The target was prophage Lp1 protein 31 from Lactobacillaceae, possibly a single domain of it: MTKYIKTGTTEFEQFDGSDEMIGKYDIDPEQIGEGMPMYQLETLKGTIQIFIGDWIATGVEGEHWPVKDEIFQKTYKKLPVIPYSVAKYIEEVKRGETDLDQGEINIYGAIYGALDWDQASCKESDWIQAHSDEFARAWLDGYEVAEVEE

The starting design was a 93-residue minibinder: SESDEEIAKIAKILKVLSQIVEVAGESESSKDEKRDELNGVIKFLEKLADNSSSSEEASKLLEKLIAQAKNAKHFKDILELLEQFIPKLKKQQ

Predicted complex (target, then binder):
């Protein structure tokens, strides 16, 4: 079975019912009733009710759709932000541009290489030891590079 | 002592490995991919044991850990082993 990955990223903002978000997403805040607003969001499939606490997804063409918080927490993860030097190390390992053997071109080989017993001066090693869960997520899921630091 | 310093280093490295295994266990993978990843963990542990020689007690514990890890079928099994092993290793200090 062939697996495919979506190109591009989806942006998310949690709906808080504020005037700013209502204006930003052109949400209809008014309905006739008990005085509680019924917020409505325009989507490609028509107008859908959105509740405070739901997430507003924005696709690559600017389209919007709502996602329940429970589903969002199970479906999407924020990408880790990592130093440029760590990002460079990840890409060098994945490209086979390090001294690691072919059977060690994986996250465990990358970690062992960063923790190399003979290379005490590696700044990447210090960061990776202090942020090992973020390193793992960056390796597996992707990452963003810190804008002003490496 | 040298033995205490080596044990502290090993414990730190095993904590790093445990964080990596926990994150990797959250991903969806085929059966073949998971077997390859488990073998990667075993290889990591074997390299750690080869580079650890100052404490006979730590070496025995690492060999036991490796033997048990080779029987693991899931990353959860590895995590449980590491959680049990790290305190035992620290008691050798």
């Amino acid at each position: 079975m062939t697996k495919y990955i979506k190109t591009g990223t989806t942006e998310f903002e949690q709906f808080d019912g504020s005037d700013e978000m209502i204006g930003k997403y052109d949400i209809d805040p008014e309905q006739i009733g008990e005085g509680m607003p019924m917020y409505q969001l325009e989507t490609l499939k028509g107008t859908i009710q959105i509740f405070i606490g739901d997430w507003i997804a924005t696709g690559v063409e600017g389209e919007h759709w709502p996602v329940k918080d429970e589903i969002f927490q199970k479906t999407y993860k924020k990408l880790p932000v990592i130093p440029y030097s760590v990002a460079k190390y990840i890409e060098e390992v994945k490209r086979g541009e390090t001294d690691l053997d072919q059977g060690e071109i994986n996250i465990y080989g990358a970690i062992y290489g960063a923790l190399d017993w003979d290379q005490a001066s590696c700044k990447e090693s210090d960061w990776i030891q202090a942020h090992s869960d973020e390193f793992a997520r960056a390796w597996l899921d992707g990452y963003e590079v810190a804008e002003v630091e490496e | 002592s040298e033995s205490d310093e080596e044990i502290a280093k090993i414990a730190k490295i095993l904590k790093v490995l445990s964080q990596i295994v926990e994150v990797a266990g959250e991903s969806e993978s085929s059966k073949d991919e998971k077997r390859d990843e488990l073998n990667g963990v075993i290889k990591f542990l074997e390299k750690l044991a080869d580079n650890s020689s100052s404490s006979e007690e730590a070496s025995k514990l690492l060999e036991k850990l490796i033997a048990q890890a080779k029987n693991a079928k899931h990353f959860k099994d590895i995590l449980e082993l590491l959680e049990q092993f790290i305190p035992k290793l620290k008691k050798q200090q």

Residues numbered 100 or above belong to the target, and lower numbers are the binder's unless stated otherwise. The site was mostly helical, with a hydrophobic patch formed by I107, Y108, I111, Y112, L115 and A136 and polar residues including E104, Q129, S132, D133 and R137. Binder helix 1 met it through I13, V16, L17, I20, V21 and V23, and helix 2 through V41, F44, K47 and N51.

All structures and binding effects were computed rather than measured, each outcome reflecting how a predicted interface was judged. Each design was compared with the best so far, called the parent sequence.

## Design 1: positions 9 and 23

With K9->P + V23->T in place, the binder was predicted to underperform the parent sequence. In helix 1, V23 had rested against D133, A136 and R137, whereas the similarly sized but polar threonine kept only A136. Position 9 had no stable target contact either way, though proline can disrupt a helix. Either substitution could have been responsible, and neither was kept.

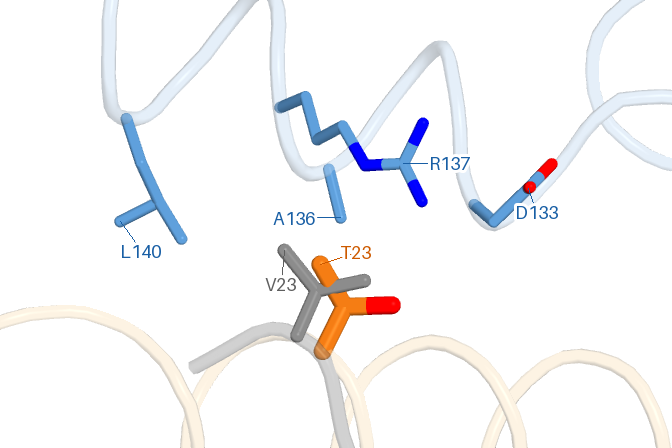
V23->T near target D133, A136 and R137, with the old side chain gray, the new one orange and target residues blue. Dashes in these pictures mark polar contacts in a single prediction; the text counts only contacts that most of the models share.

## Design 2: positions 26 and 37

Once E26->H + E37->Y was introduced, the modelled binder held the target more loosely, so the pair was dropped. E26 in helix 1 had grazed the target's K77 and R137, while histidine found no steady partner. In helix 2, Y37 made fuller contact with Y108 than glutamate had. Losing a negative charge near basic residues may have outweighed that added packing.

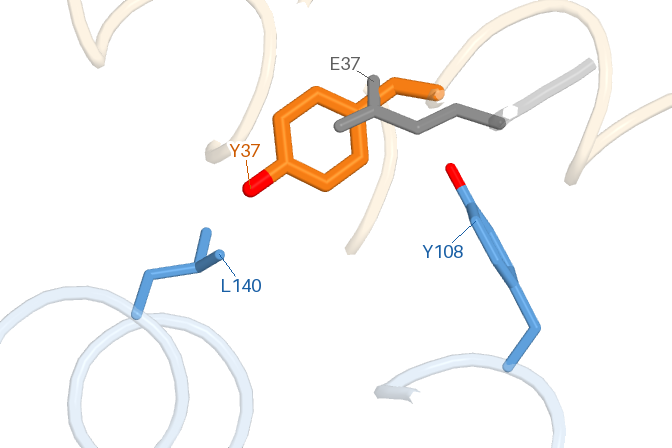
E37->Y beside target Y108 and L140.

## Design 3: positions 9 and 23

With K9->Y + V23->F in place, predicted binding fell. Unlike lysine, Y9 lay against W117 and hydrogen-bonded to the backbone of L115. F23, however, only brushed A136, R137 and L140, giving up valine's closer fit. The ring was perhaps the wrong shape for that spot, and the parent sequence stayed.

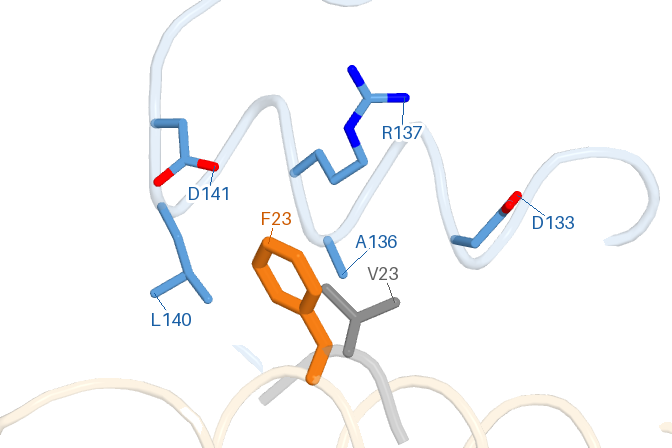
V23->F with target D133, A136, R137 and L140.

## Design 4: positions 23 and 26

Judged against the parent sequence, V23->L + E26->W gave greatly diminished predicted binding and was discarded. It replaced the valine that had lain against D133, A136 and R137, along with the glutamate near R137. The variant could not be placed reliably on the target, so there were no new contacts to explain the loss.

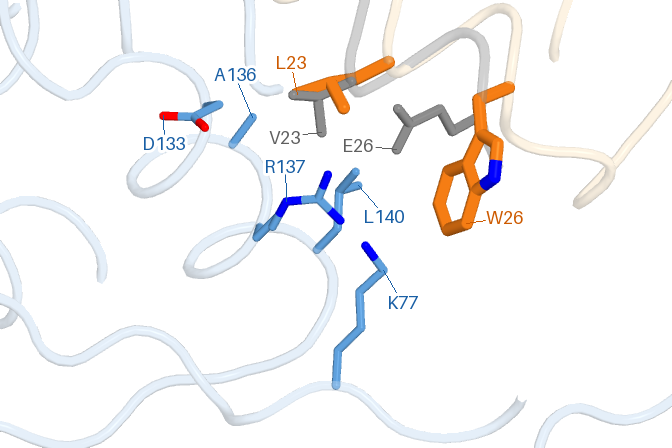
V23->L + E26->W with target K77, D133, A136 and R137.

## Design 5: positions 20 and 41

Given I20->V + V41->I, the variant was expected to surpass the parent sequence in binding. V20, one carbon smaller, kept I107, Y108, I111 and A136 but let go of the polar S132. On helix 2, the larger I41 still leaned on Y108. Shifting bulk between these beta-branched side chains may have seated the helices better, though neither substitution was tested alone. This design became the parent sequence.

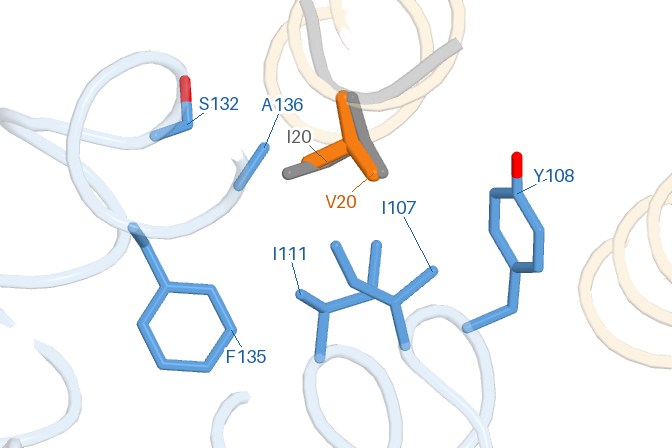
I20->V among target I107, Y108, I111, S132 and A136.

## Design 6: positions 13 and 17

With I13->V + L17->V applied, computed binding was sharply reduced, and the pair was rejected. The shortened helix 1 residues still touched their partners, L115 and Y108 respectively, but F44 on helix 2 lost I111. Trimming both side chains may have altered how the helices sat together on the patch, a reminder to look beyond the substituted positions.

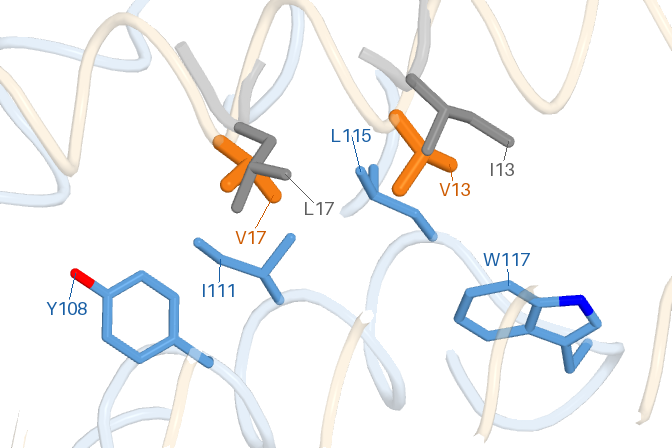
I13->V + L17->V near target Y108, I111 and L115.

## Design 7: positions 20 and 44

With V20->L + F44->M in place, the binder was predicted to bind far more weakly than the parent sequence, which was retained. L20 lost Y108, and where F44 had spanned Y108, I111 and Y112, methionine reached only Y112. V16 exchanged Q129 for I111, and V23 lost D133. Both substitutions thinned contact with the hydrophobic patch, a plausible source of the drop.

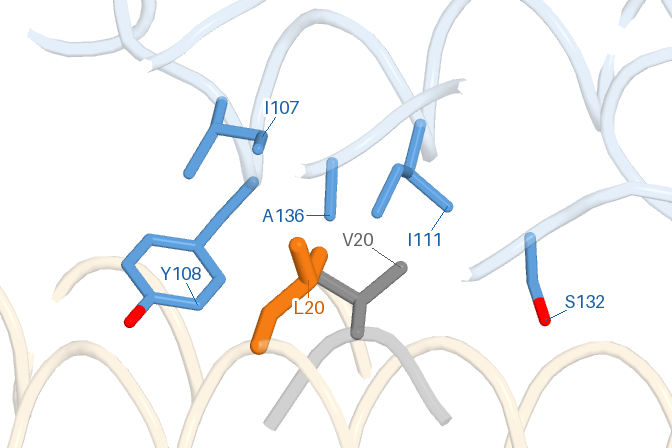
V20->L among target I107, Y108, I111 and A136.

## Design 8: positions 9 and 19

Once K9->L + Q19->Y was introduced, the modelled binder held the target much more loosely. L9 gained contact with W117. Farther along helix 1, Q19 had hydrogen-bonded to S132, whereas tyrosine touched that serine without bonding to it. The missing bond may have mattered more than the new hydrophobic contact. Neither substitution was carried forward.

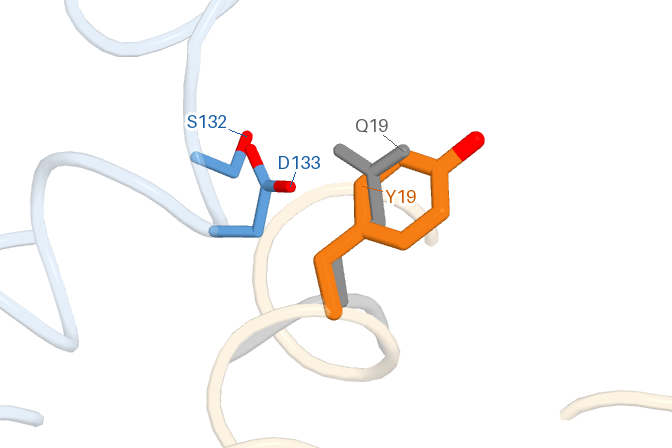
Q19->Y beside target S132 and D133.

## Design 9: positions 19 and 44

With Q19->M + F44->Y in place, predicted binding fell steeply, and the design was set aside. Methionine, lacking glutamine's amide, lost the hydrogen bond and merely skimmed S132. Y44 kept Y108 and Y112 but lost I111, although V16 picked that residue up. Either loss could account for the result.

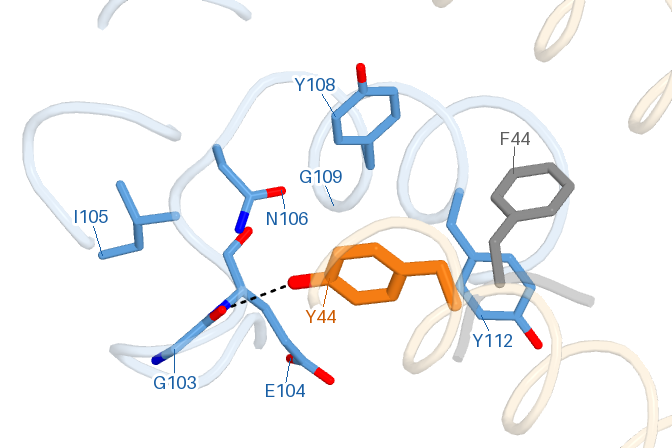
F44->Y near target E104, Y108 and Y112.

## Design 10: positions 24 and 47

Judged against the parent sequence, A24->F + K47->W gave diminished computed binding and was dropped. F24 in helix 1 settled against L140, which alanine had scarcely reached. W47 in helix 2 kept Y112 but gave up lysine's salt bridge to E104. V20 also lost Y108 and I111, and V16 traded Q129 for I111, suggesting that the added bulk had shifted the binder.

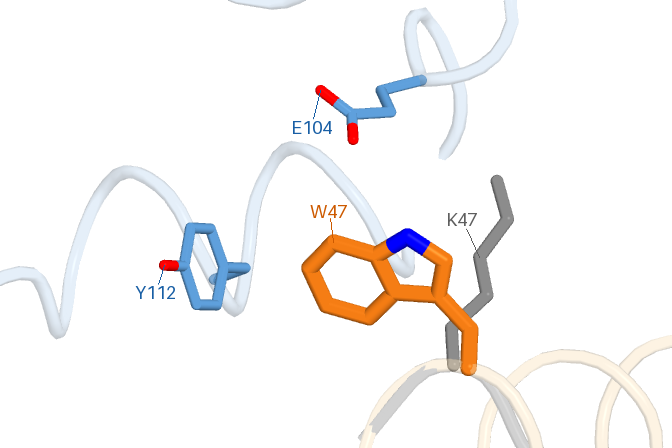
K47->W near target E104 and Y112, with the old binder overlaid on the new pose.

## Design 11: positions 41 and 43

Given I41->M + K43->M, the variant was expected to fall short of the parent sequence in binding. Both helix 2 positions kept their neighbours, Y108 and E104 respectively, but neutral M43 could not preserve lysine's salt bridge to E104. That loss was a likely cost, though the more flexible M41 may also have contributed. The parent sequence stood.

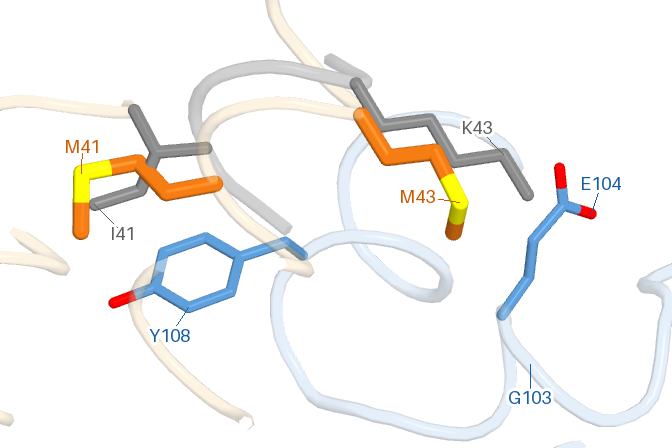
I41->M + K43->M with target G103, E104 and Y108.

## Design 12: positions 40 and 48

With G40->L + L48->M applied, predicted binding was roughly maintained. Both helix 2 positions had been only marginally engaged. Now L40 lay against N106 and Y108 and M48 against Y112, while V16 gained I111 and K47 gained W117. The contacts did not explain why this extra packing brought no benefit, and the pair was not adopted.

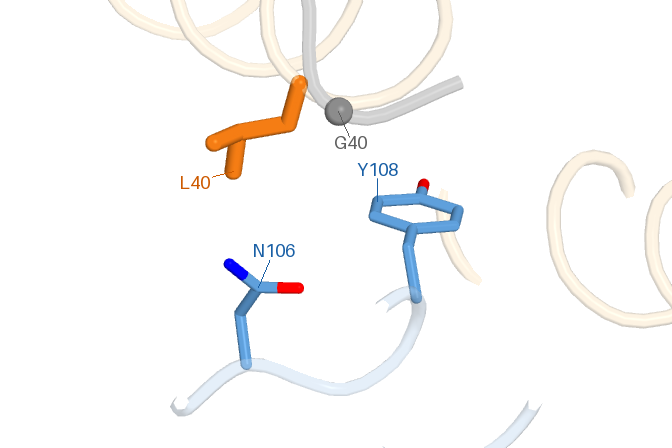
G40->L beside target N106 and Y108.

## Design 13: positions 9 and 21

With K9->M + V21->L in place, the binder was predicted to underperform the parent sequence, which stayed. M9 and N51 both gained W117. L21 in helix 1 still touched Y108, but neighbouring V20 no longer did. The longer leucine may have displaced that contact, with the gains at W117 failing to compensate.

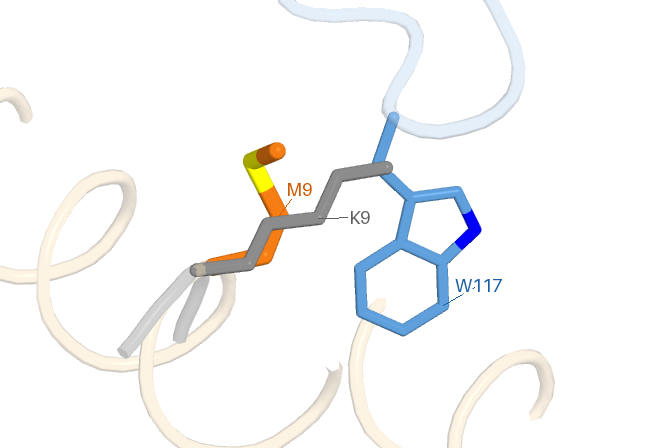
K9->M beside target W117.

## Design 14: positions 16 and 19

Once V16->Q + Q19->N was introduced, the modelled binder held the target about as before. Q16 kept valine's partners, L115, Q129 and S132, and added hydrogen bonds to S132 and the Q129 backbone. N19 preserved the bond to S132, while K12 bonded to Q129 and the K47 backbone to Y112. The new bonds perhaps only repaid the cost of taking polar groups out of water. The parent sequence was retained.

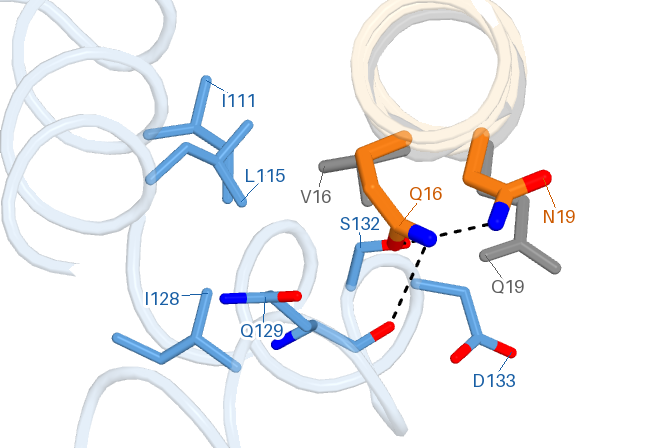
V16->Q + Q19->N near target L115, Q129 and S132.

## Design 15: positions 13 and 27

With I13->F + S27->R in place, predicted binding rose. F13 kept L115 and extended its ring to Y112. In the loop after helix 1, where serine had lacked a steady partner, R27 lay along L140 and formed a salt bridge with D141. K12 also gained Q129, V16 gained I111, and the K47 backbone bonded to Y112. Aromatic packing, charge pairing or both could have helped, and this design became the parent sequence.

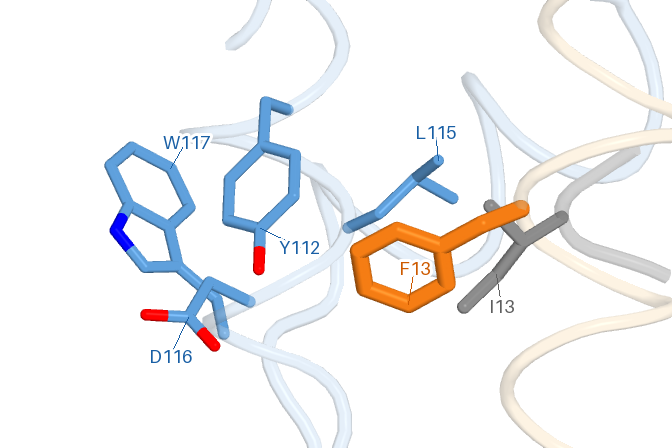
I13->F near target Y112, L115 and W117.

## Design 16: positions 37 and 74

Judged against the parent sequence, E37->H + H74->K gave essentially no change in predicted binding and was not kept. In this parent, E37 both touched and hydrogen-bonded to Y108, and histidine did the same. Loop position 74 had no lasting target contact either way. R27 came close to the like-charged R137 without an evident net penalty.

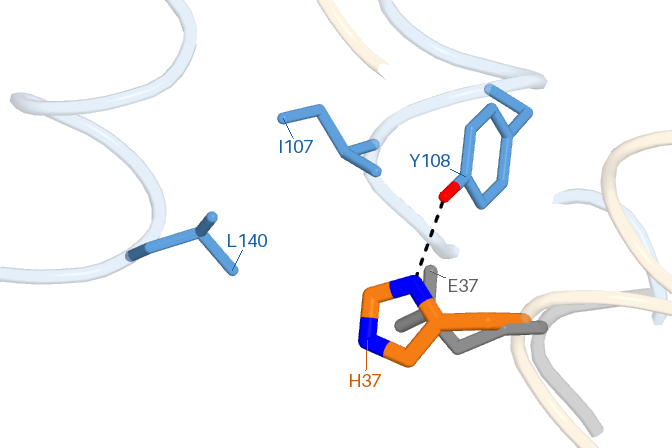
E37->H with target I107, Y108 and L140.

## Design 17: positions 37 and 51

Given E37->H + N51->K, the variant was expected to bind about as well as the parent sequence. H37 again held Y108. In helix 2, K51 exchanged asparagine's hydrogen bond to Y112 for contact with W117 and a salt bridge to D118. E6 and K9 also reached W117, K9 bonding to its backbone, while L48 lost Y112. Gains and losses seemingly cancelled, and the parent sequence remained.

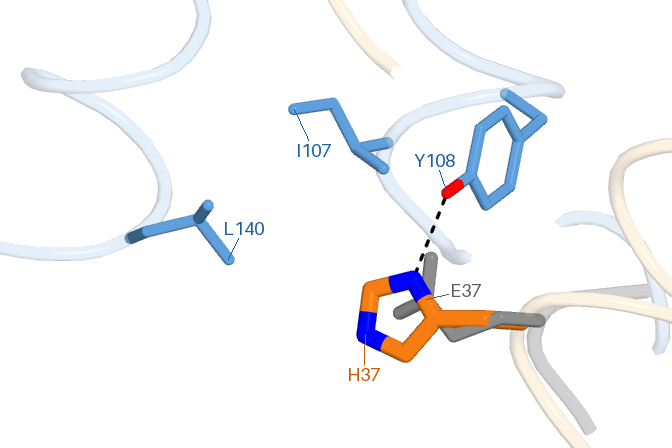
E37->H beside target I107, Y108 and L140.

## Design 18: positions 16 and 44

With V16->Y + F44->W applied, computed binding was greatly reduced. Y16 touched S132 and hydrogen-bonded to Q129, and W44 bonded to the Y108 backbone, but both lost I111. F13 and L48 lost Y112 and K12 lost Q129, as K9, I10 and F13 gained W117. The larger rings may have levered the binder away from the hydrophobic patch. The pair was rejected.

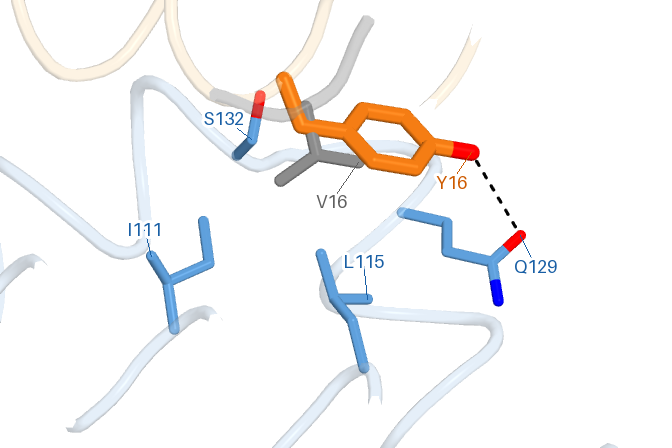
V16->Y among target I111, L115, Q129 and S132.

## What this target wants

The best was design 15, carrying I13->F + I20->V + S27->R + V41->I. It was predicted to bind far better than the starting design, with a confidently modelled interface.

Its sequence was: SESDEEIAKIAKFLKVLSQVVEVAGERESSKDEKRDELNGIIKFLEKLADNSSSSEEASKLLEKLIAQAKNAKHFKDILELLEQFIPKLKKQQ

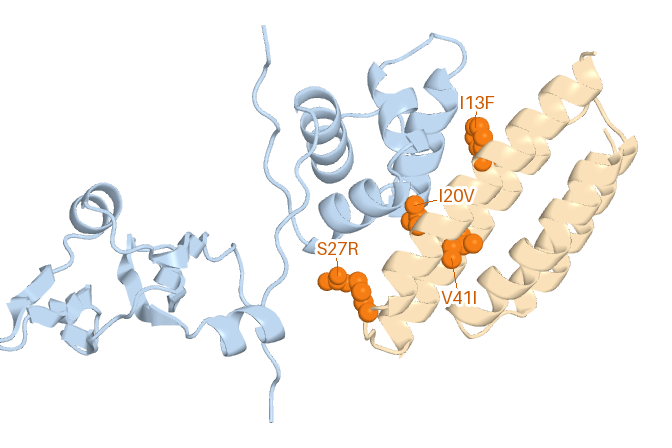
The final complex, with the target pale blue, the binder pale orange and side chains that differ from the start as orange spheres.

Because substitutions came in pairs, preferences at single positions remain inferences. The predictions favor closely fitted hydrophobic side chains over target Y108, I111, Y112, L115 and A136: phenylalanine at binder positions 13 and 44, leucine at 17, isoleucine at 41, and compact valines at 20 and 23. Every design that lost the contact between position 44 and I111 fared far worse.

Around that core, they favor an amide at 19 to hydrogen-bond with S132, lysines at 43 and 47 near E104, glutamate at 26 for R137, and arginine at 27 for D141. Glutamine at 16, histidine at 37 and lysine at 51 appear tolerable.

They argue against replacing F44 even with another aromatic, enlarging V23 or making it polar, shortening 13 and 17 together, and removing the charges that pair with E104. Added contact with W117 never accompanied a predicted improvement, and appears a poor trade for fit on the central patch.